The target was PTS sugar transporter subunit IIA, a component of the bacterial system that couples sugar uptake to phosphorylation.

Target sequence: MRLSEMLKEDNVLIGFKGTQKKDIINELIELADKSGRIRDKEEALRAVMAREEMMSTGLEHGIAIPHAKTDSVSEIVMALGISKQGIDFESVDGEPSKIFFLLLAPETAATANVKLLAQIARVTSSAEFRSRIVSADSPAEVIDIISNAE

The site spanned two target helices and the neighboring strands and loops, mixing nonpolar side chains with polar and charged ones. The binder was a helical minibinder of 87 residues.

Starting sequence: QDKFLLFLLNEVFYNFAQEYKDDLDDGDIETIKYVFRIFNDPDITEEQAKAALKEIIEETENEKLKKVLKKFEEMYDNLDDFEKWLQ

Here is the predicted structure of the unmutated complex.
């Protein structure tokens, strides 16, 4: 499944209002719900925060992949947020996070969820990709960059 | 050593542990978090992390927690097979 097919322009945000982890995750959930596919946003927030509590999903090189399995969705739902200045997301390398992939999957999609996380990790491992995404000026440009990288 | 591969392994392990959530108390959850930390700590060698995990498994009295930790050990010992599965 292609990442660019799972993201619409309405599910891409350049610039967050909040600065705290929970606020960032909530903004990502609101962004994802513009598709209308999240039945219970409060439960989705709880599920992502619970997963974060086990171990941060802030990875190296400014990548964060906040995610959860939740029956608040019937299919995989994705959103992408970008912070040009970076946000303290408790990343494993201690650096600010700039590119945030939110991923919500139904409980029945555990295998598909892990493989999609793997695809995100592979695409975001490229320094060129990360630089282009952070420098993007519109959601449409972000989706184009993703489409060309996968 | 491969941070993305370890991240994905931790995700599968977390999913497996959730199957036993009703059998794990707060102390058991802290043990799981500790295992995550030692395998992700750049100052801890793979040999040291695996030795610590074996000791934790041996000392664990909660049979459900022990089963969860043994699953992590098995998956880690077969990391190349896991990487192929992700492809």
């Amino acid at each position: 499944m292609r990442l660019s097919e799972m993201l619409k322009e309405d599910n891409v945000l350049i610039g967050f209002k909040g600065t705290q982890k929970k606020d960032i995750i909530n903004e990502l959930i609101e962004l994802a719900d513009k598709s209308g596919r999240i039945r219970d946003k409060e439960e989705a927030l709880r599920a992502v925060m619970a997963r974060e509590e086990m171990m941060s999903t802030g990875l190296e090189h400014g990548i964060a992949i906040p995610h959860a399995k939740t029956d608040s969705v019937s299919e995989i739902v994705m959103a992408l947020g970008i912070s040009k200045q970076g946000i303290d997301f408790e990343s494993v390398d201690g650096e600010p996070s700039k590119i945030f992939f939110l991923l919500l999957a139904p409980e029945t999609a555990a295998t598909a969820n892990v493989k999609l996380l793997a695809q995100i990790a592979r695409v975001t491992s490229s320094a060129e990709f990360r630089s282009r995404i952070v420098s993007a000026d519109s959601p449409a440009e972000v989706i184009d960059i993703i489409s060309n990288a996968e | 050593q491969d941070k993305f591969l370890l991240f994905l392994l931790n995700e599968v392990f977390y999913n497996f542990a959730q199957e036993y959530k009703d059998d794990l108390d707060d102390g058991d959850i802290e043990t799981i978090k500790y295992v995550f930390r030692i395998f992700n700590d750049p100052d801890i060698t793979e040999e040291q992390a695996k030795a610590a995990l074996k000791e934790i498994i041996e000392e664990t009295e909660n049979e459900k927690l022990k089963k969860v930790l043994k699953k992590f050990e098995e998956m880690y010992d077969n990391l190349d097979d896991f990487e192929k599965w992700l492809q």

Binder helix 1 ran past target L59, H67, K69 and L117, helix 2 lay against target M54 and M55, and helix 5 reached target T111, V114 and K115. All structures and outcomes here reflect a computational view of the interface, not laboratory measurements. Every mutation was in the binder, and each mutant was compared with the parent sequence, meaning the best design up to that point.

## Mutant 1: E11->Y/N40->M

The predicted binding outcome for E11->Y/N40->M, relative to the starting sequence, was a large loss. E11 had formed a salt bridge with target R51 and a hydrogen bond with H67, while N40 had rested against target M55. The mutant could not be placed reliably on the target, and neither mutation could be blamed alone.

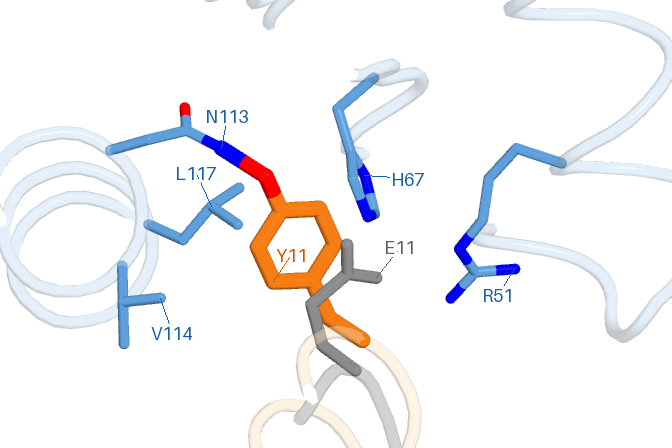
E11->Y near target R51, H67 and L117, with the old side chain gray, the new one orange and target residues blue. Here and below, any dashes link polar atoms that lie close in one sampled model; the text follows the consensus of the predictions, so the two can differ.

## Mutant 2: E11->T/R37->K

In modelled binding, the E11->T/R37->K mutant was improved. T11 gave up the salt bridge to target R51 but still hydrogen-bonded to H67 and touched L117. In helix 2, K37 grazed target M55, where arginine had made no lasting contact. A small, neutral polar group may have suited position 11, although the two effects were not separated. This became the parent sequence.

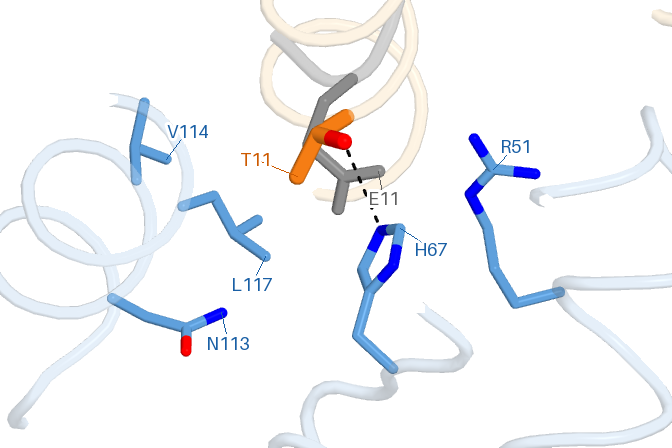
E11->T beside target R51, H67 and L117.

## Mutant 3: Y14->R/F36->A

Y14->R/F36->A was flagged for a large predicted loss of affinity. Y14 had lain against target R51 and M54, and F36 against target M54 and M55. No dependable bound structure emerged, plausibly because both aromatic rings around the nonpolar M54 side chain were gone.

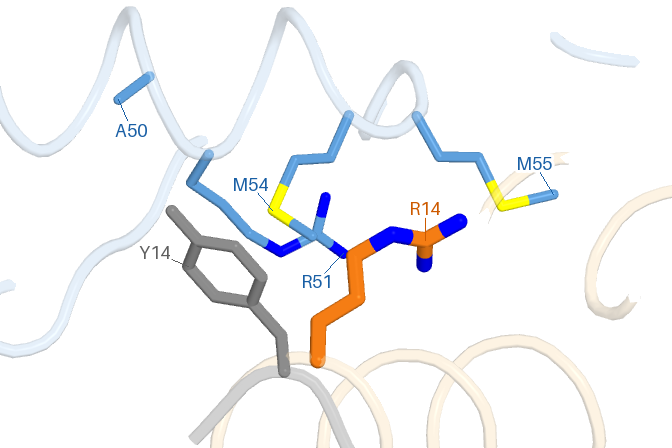
Y14->R beside target R51, M54 and M55.

## Mutant 4: I32->M/N40->V

Against the parent sequence, the computed result for I32->M/N40->V was a loss. Both helix 2 positions kept their partners, M32 touching target M54 and V40 target M55. Binder N10 and T11 even gained hydrogen bonds to target R51, so the contacts did not explain the decline.

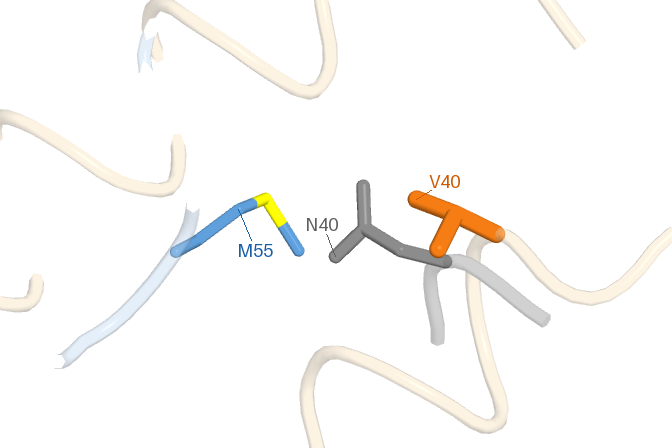
N40->V next to target M55.

## Mutant 5: F7->T/E19->N

Predicted binding of the F7->T/E19->N mutant was severely impaired. F7 had nestled among target T57, L59, I65 and H67, whereas E19 had sat near the like charge of target E107. The mutant's placement was too uncertain to assign contacts. Losing the broad ring probably outweighed any relief of repulsion, but the pair could not establish that.

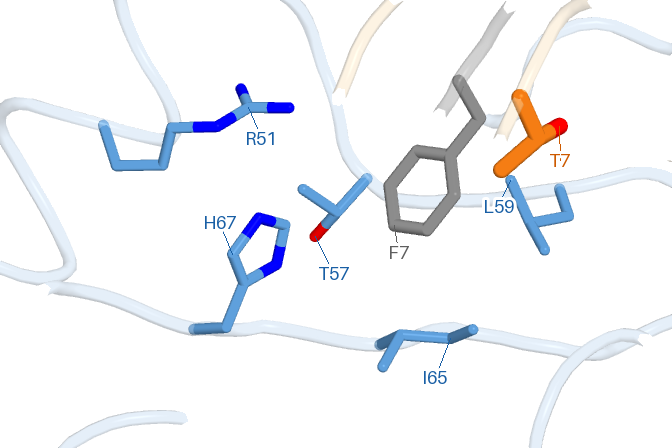
F7->T among target T57, L59, I65 and H67.

## Mutant 6: K3->P

K3->P registered as making little difference to predicted affinity. K3 had formed a salt bridge with target E60, which proline only brushed. That ion pair at the start of helix 1 therefore seemed dispensable. The parent sequence was retained.

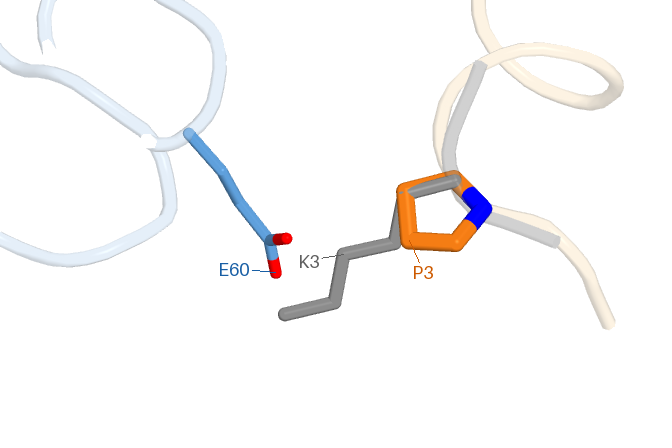
K3->P next to target E60.

## Mutant 7: E19->D

The expected binding outcome for E19->D, compared with the parent sequence, was a wash. The shorter acid gained a salt bridge with target K69 but remained near target E107, so continued repulsion may have limited any benefit. The mutation was not kept.

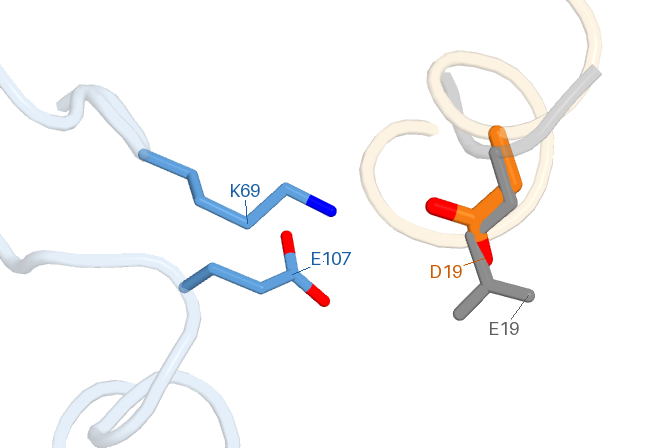
E19->D with target K69 and E107.

## Mutant 8: Y14->D

In computed binding, the Y14->D mutant was greatly impaired. Tyrosine had offered a broad face to target R51 and M54, and with aspartate no reliable complex was found. This single mutation suggested that the position needed bulk or aromatic surface, which a small acid could not replace even near an arginine.

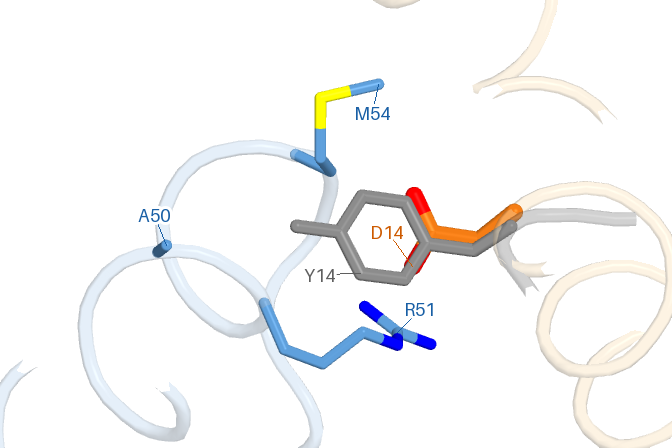
Y14->D beside target A50, R51 and M54.

## Mutant 9: K3->P/Y34->R

K3->P/Y34->R was marked as a predicted affinity gain. P3 touched target E60 without the former salt bridge, and binder F7 gained contact with target L117. Since K3->P alone had been neutral, the comparison pointed to Y34->R, at least alongside proline. Neither residue at position 34 engaged the target steadily, so the effect was presumably indirect. Both mutations entered the parent sequence.

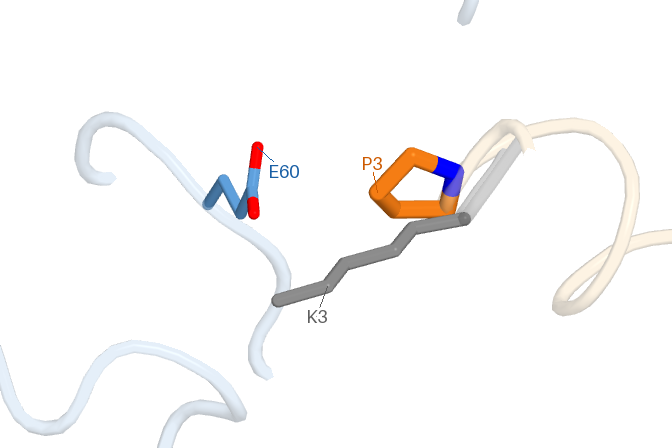
K3->P beside target E60.

## Mutant 10: T11->D/N40->S

Relative to the new parent sequence, the modelled outcome for T11->D/N40->S was a large loss. D11 formed a salt bridge with target R51 and kept the H67 hydrogen bond but left L117, while S40 scarcely reached target M55. Binder F7 also lost target L117, and binder N15 lost its backbone hydrogen bond to target K69. The added ion pair apparently did not compensate.

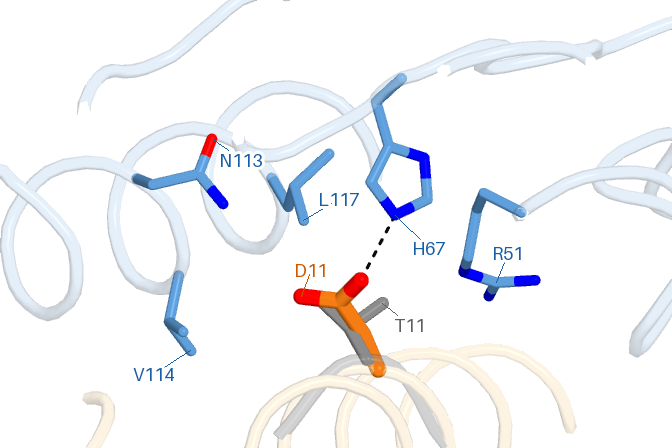
T11->D near target R51, H67 and L117.

## Mutant 11: F13->V

Predicted binding of the F13->V mutant was improved. Neither side chain made sustained contact with the target, but other helix 1 contacts shifted. F4 reached target A118, and T11 traded its contact with target L117 for a hydrogen bond to R51 and packing against H67. The smaller valine may have let the helix settle differently. This mutant became the parent sequence.

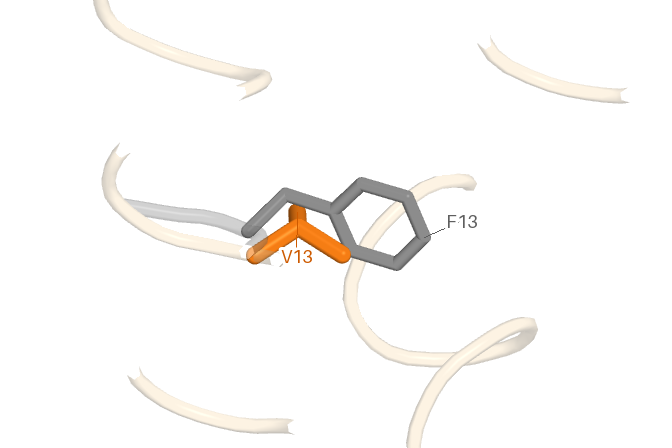
F13->V, with no target residue close enough to be drawn.

## Mutant 12: T11->D/E55->K

T11->D/E55->K was flagged for an expected loss of affinity. D11 replaced threonine's hydrogen bond to target R51 with a salt bridge and maintained the H67 contacts. Binder position 55, in helix 3, had no steady target partner either way. The contacts gave no clear cause, though stripping water from a carboxylate can cost more than a salt bridge returns.

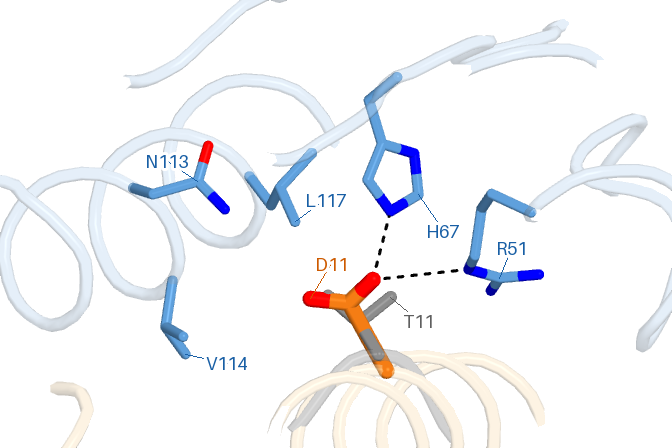
T11->D with target R51, H67 and L117.

## Mutant 13: T11->E/W85->F

With the parent sequence as reference, the predicted result for T11->E/W85->F was a loss. Glutamate restored the original salt bridge to target R51 and contact with L117, but the backbone hydrogen bond between binder N15 and target K69 disappeared. In helix 5, the smaller F85 held target T111 and K115 but no longer reached V114. Either mutation could have contributed.

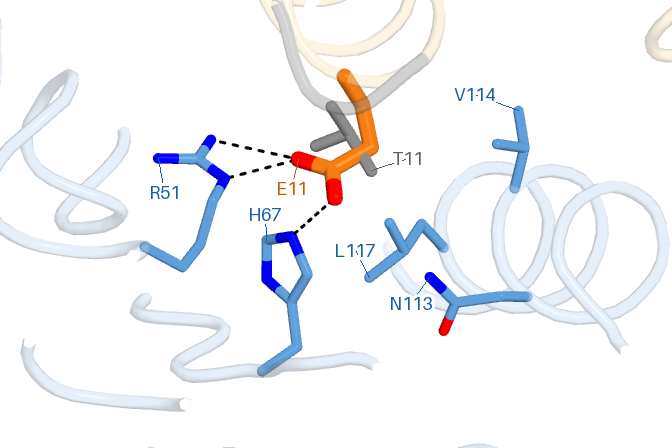
T11->E near target R51, H67, V114 and L117.

## Mutant 14: F7->A/T11->D

Modelled binding of the F7->A/T11->D mutant was sharply impaired. Alanine kept none of the ring's contacts with target T57, L59, I65, H67 and L117. D11 again paired with target R51, and binder N15 again lost its backbone bond to target K69. Vacating the largely nonpolar patch probably added to any cost of aspartate, despite new contacts from helix 5.

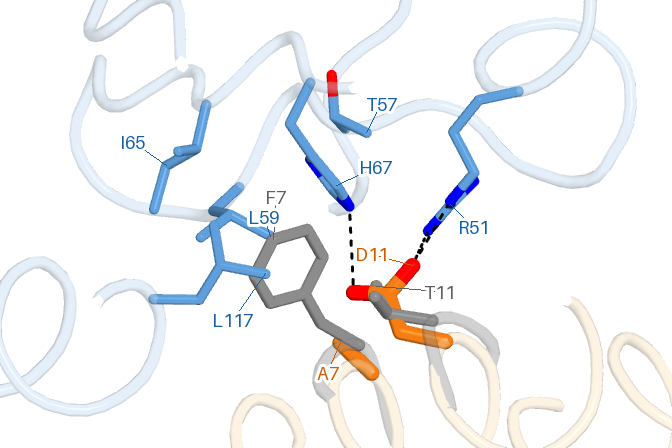
F7->A/T11->D among target R51, T57, L59, I65, H67 and L117.

## Mutant 15: I32->W/F36->Y

I32->W/F36->Y registered as a large drop in computed affinity. W32 still touched target M54, but Y36 lost it and retained only M55. Binder N40 also left target M55, and binder T11 lost its hydrogen bond to target H67. The extra bulk may have displaced helix 2 and disturbed helix 1 in turn.

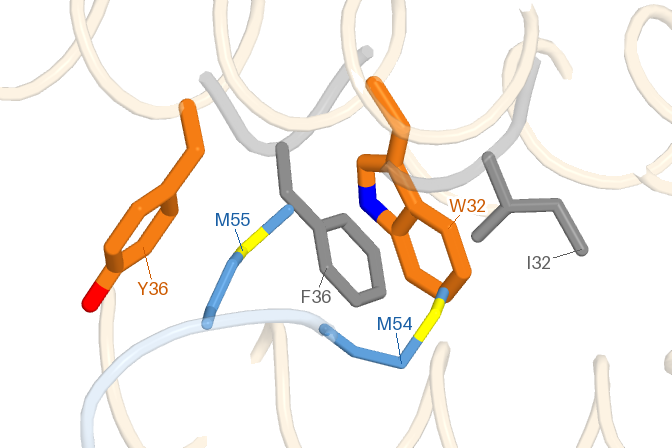
I32->W/F36->Y against target M54 and M55.

## Mutant 16: V12->I/F82->R

The predicted outcome for V12->I/F82->R, set against the parent sequence, was a large loss. I12 touched target V114 as valine had, and position 82 had no stable target contact before or after. Yet binder W85 lost target T111, V114 and K115 altogether. A new charge in helix 5 or crowding from isoleucine might have dislodged the tryptophan.

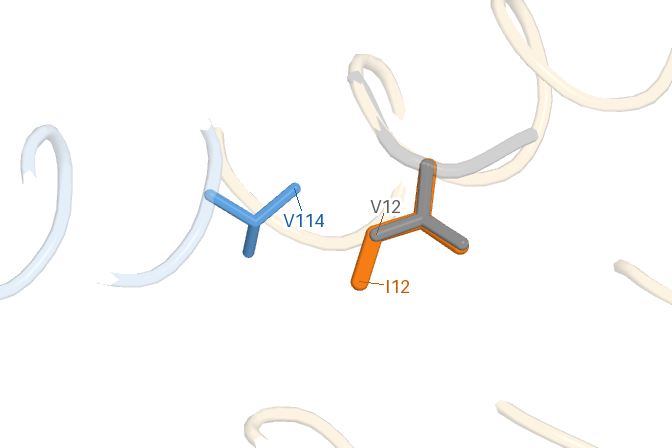
V12->I next to target V114.

## Mutant 17: T11->Q

In expected binding, the T11->Q mutant was impaired. Glutamine preserved the hydrogen bonds to target R51 and H67 and added packing against R51 and L117, but binder N15 lost its backbone bond to target K69. Because glutamine is neutral, this suggested that size or shape mattered at position 11, whatever the role of charge.

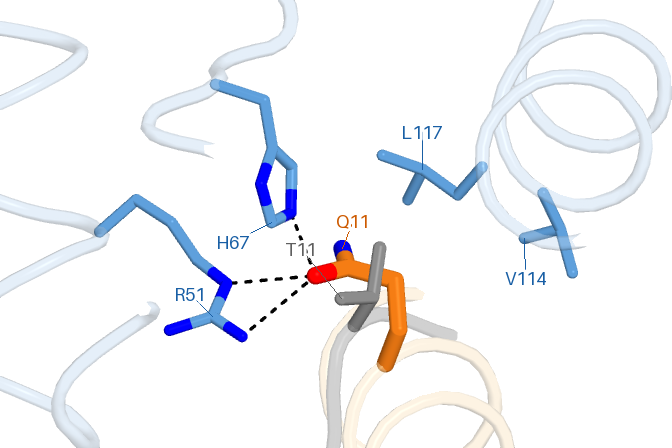
T11->Q beside target R51, H67 and L117.

## Mutant 18: N40->S

N40->S was marked as roughly neutral for predicted affinity and was not kept. Serine still lay against target M55, although binder F4 lost target A118. This tolerance hinted that T11->D had been the main liability in mutant 10, albeit on a different parent sequence.

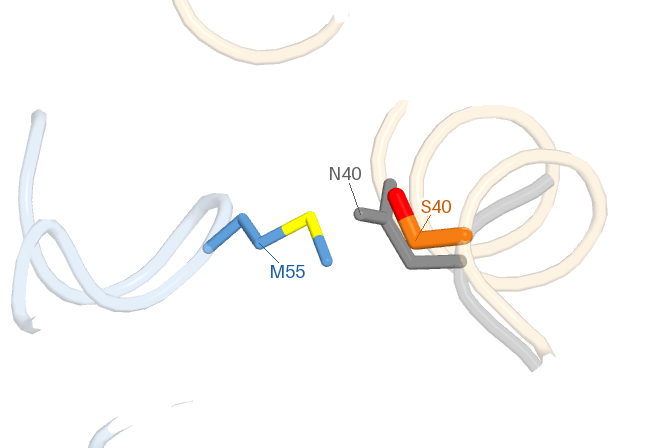
N40->S next to target M55.

## The final design

The best design was mutant 11, which carried K3->P/E11->T/F13->V/Y34->R/R37->K. It was predicted to bind far better than the starting sequence, and its interface was modelled with confidence.

Final sequence: QDPFLLFLLNTVVYNFAQEYKDDLDDGDIETIKRVFKIFNDPDITEEQAKAALKEIIEETENEKLKKVLKKFEEMYDNLDDFEKWLQ

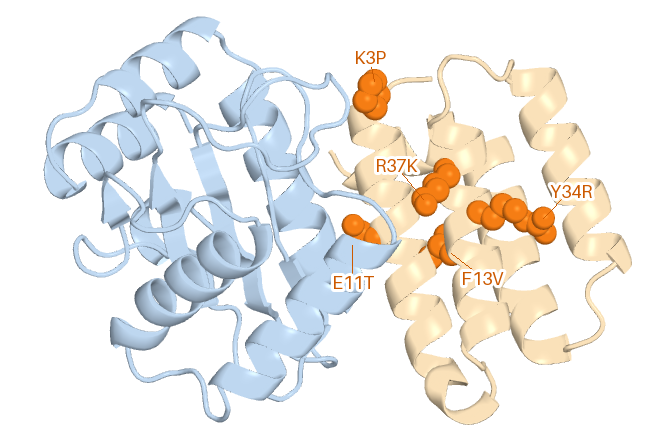
The final complex, with the target pale blue, the binder pale orange and side chains that differ from the start as orange spheres.

## What the target wanted

The predictions favored aromatic side chains on the target's nonpolar surfaces: binder F7 on target L59, I65 and L117, binder Y14 and F36 around target M54, and binder W85 across target T111, V114 and K115. Of these, only Y14 was mutated alone. At binder position 11 they favored compact, neutral threonine, hydrogen-bonded to target R51 and H67. Binder positions 3, 19 and 40 tolerated the single mutations tried, while V13 and R34 appeared to help indirectly.

The predictions argued against shrinking the interface aromatics, enlarging binder I32 and F36 together, dislodging W85, or placing an acid or a larger side chain at position 11. Extra salt bridges did not reliably improve modelled binding, and a close fit appeared to matter more.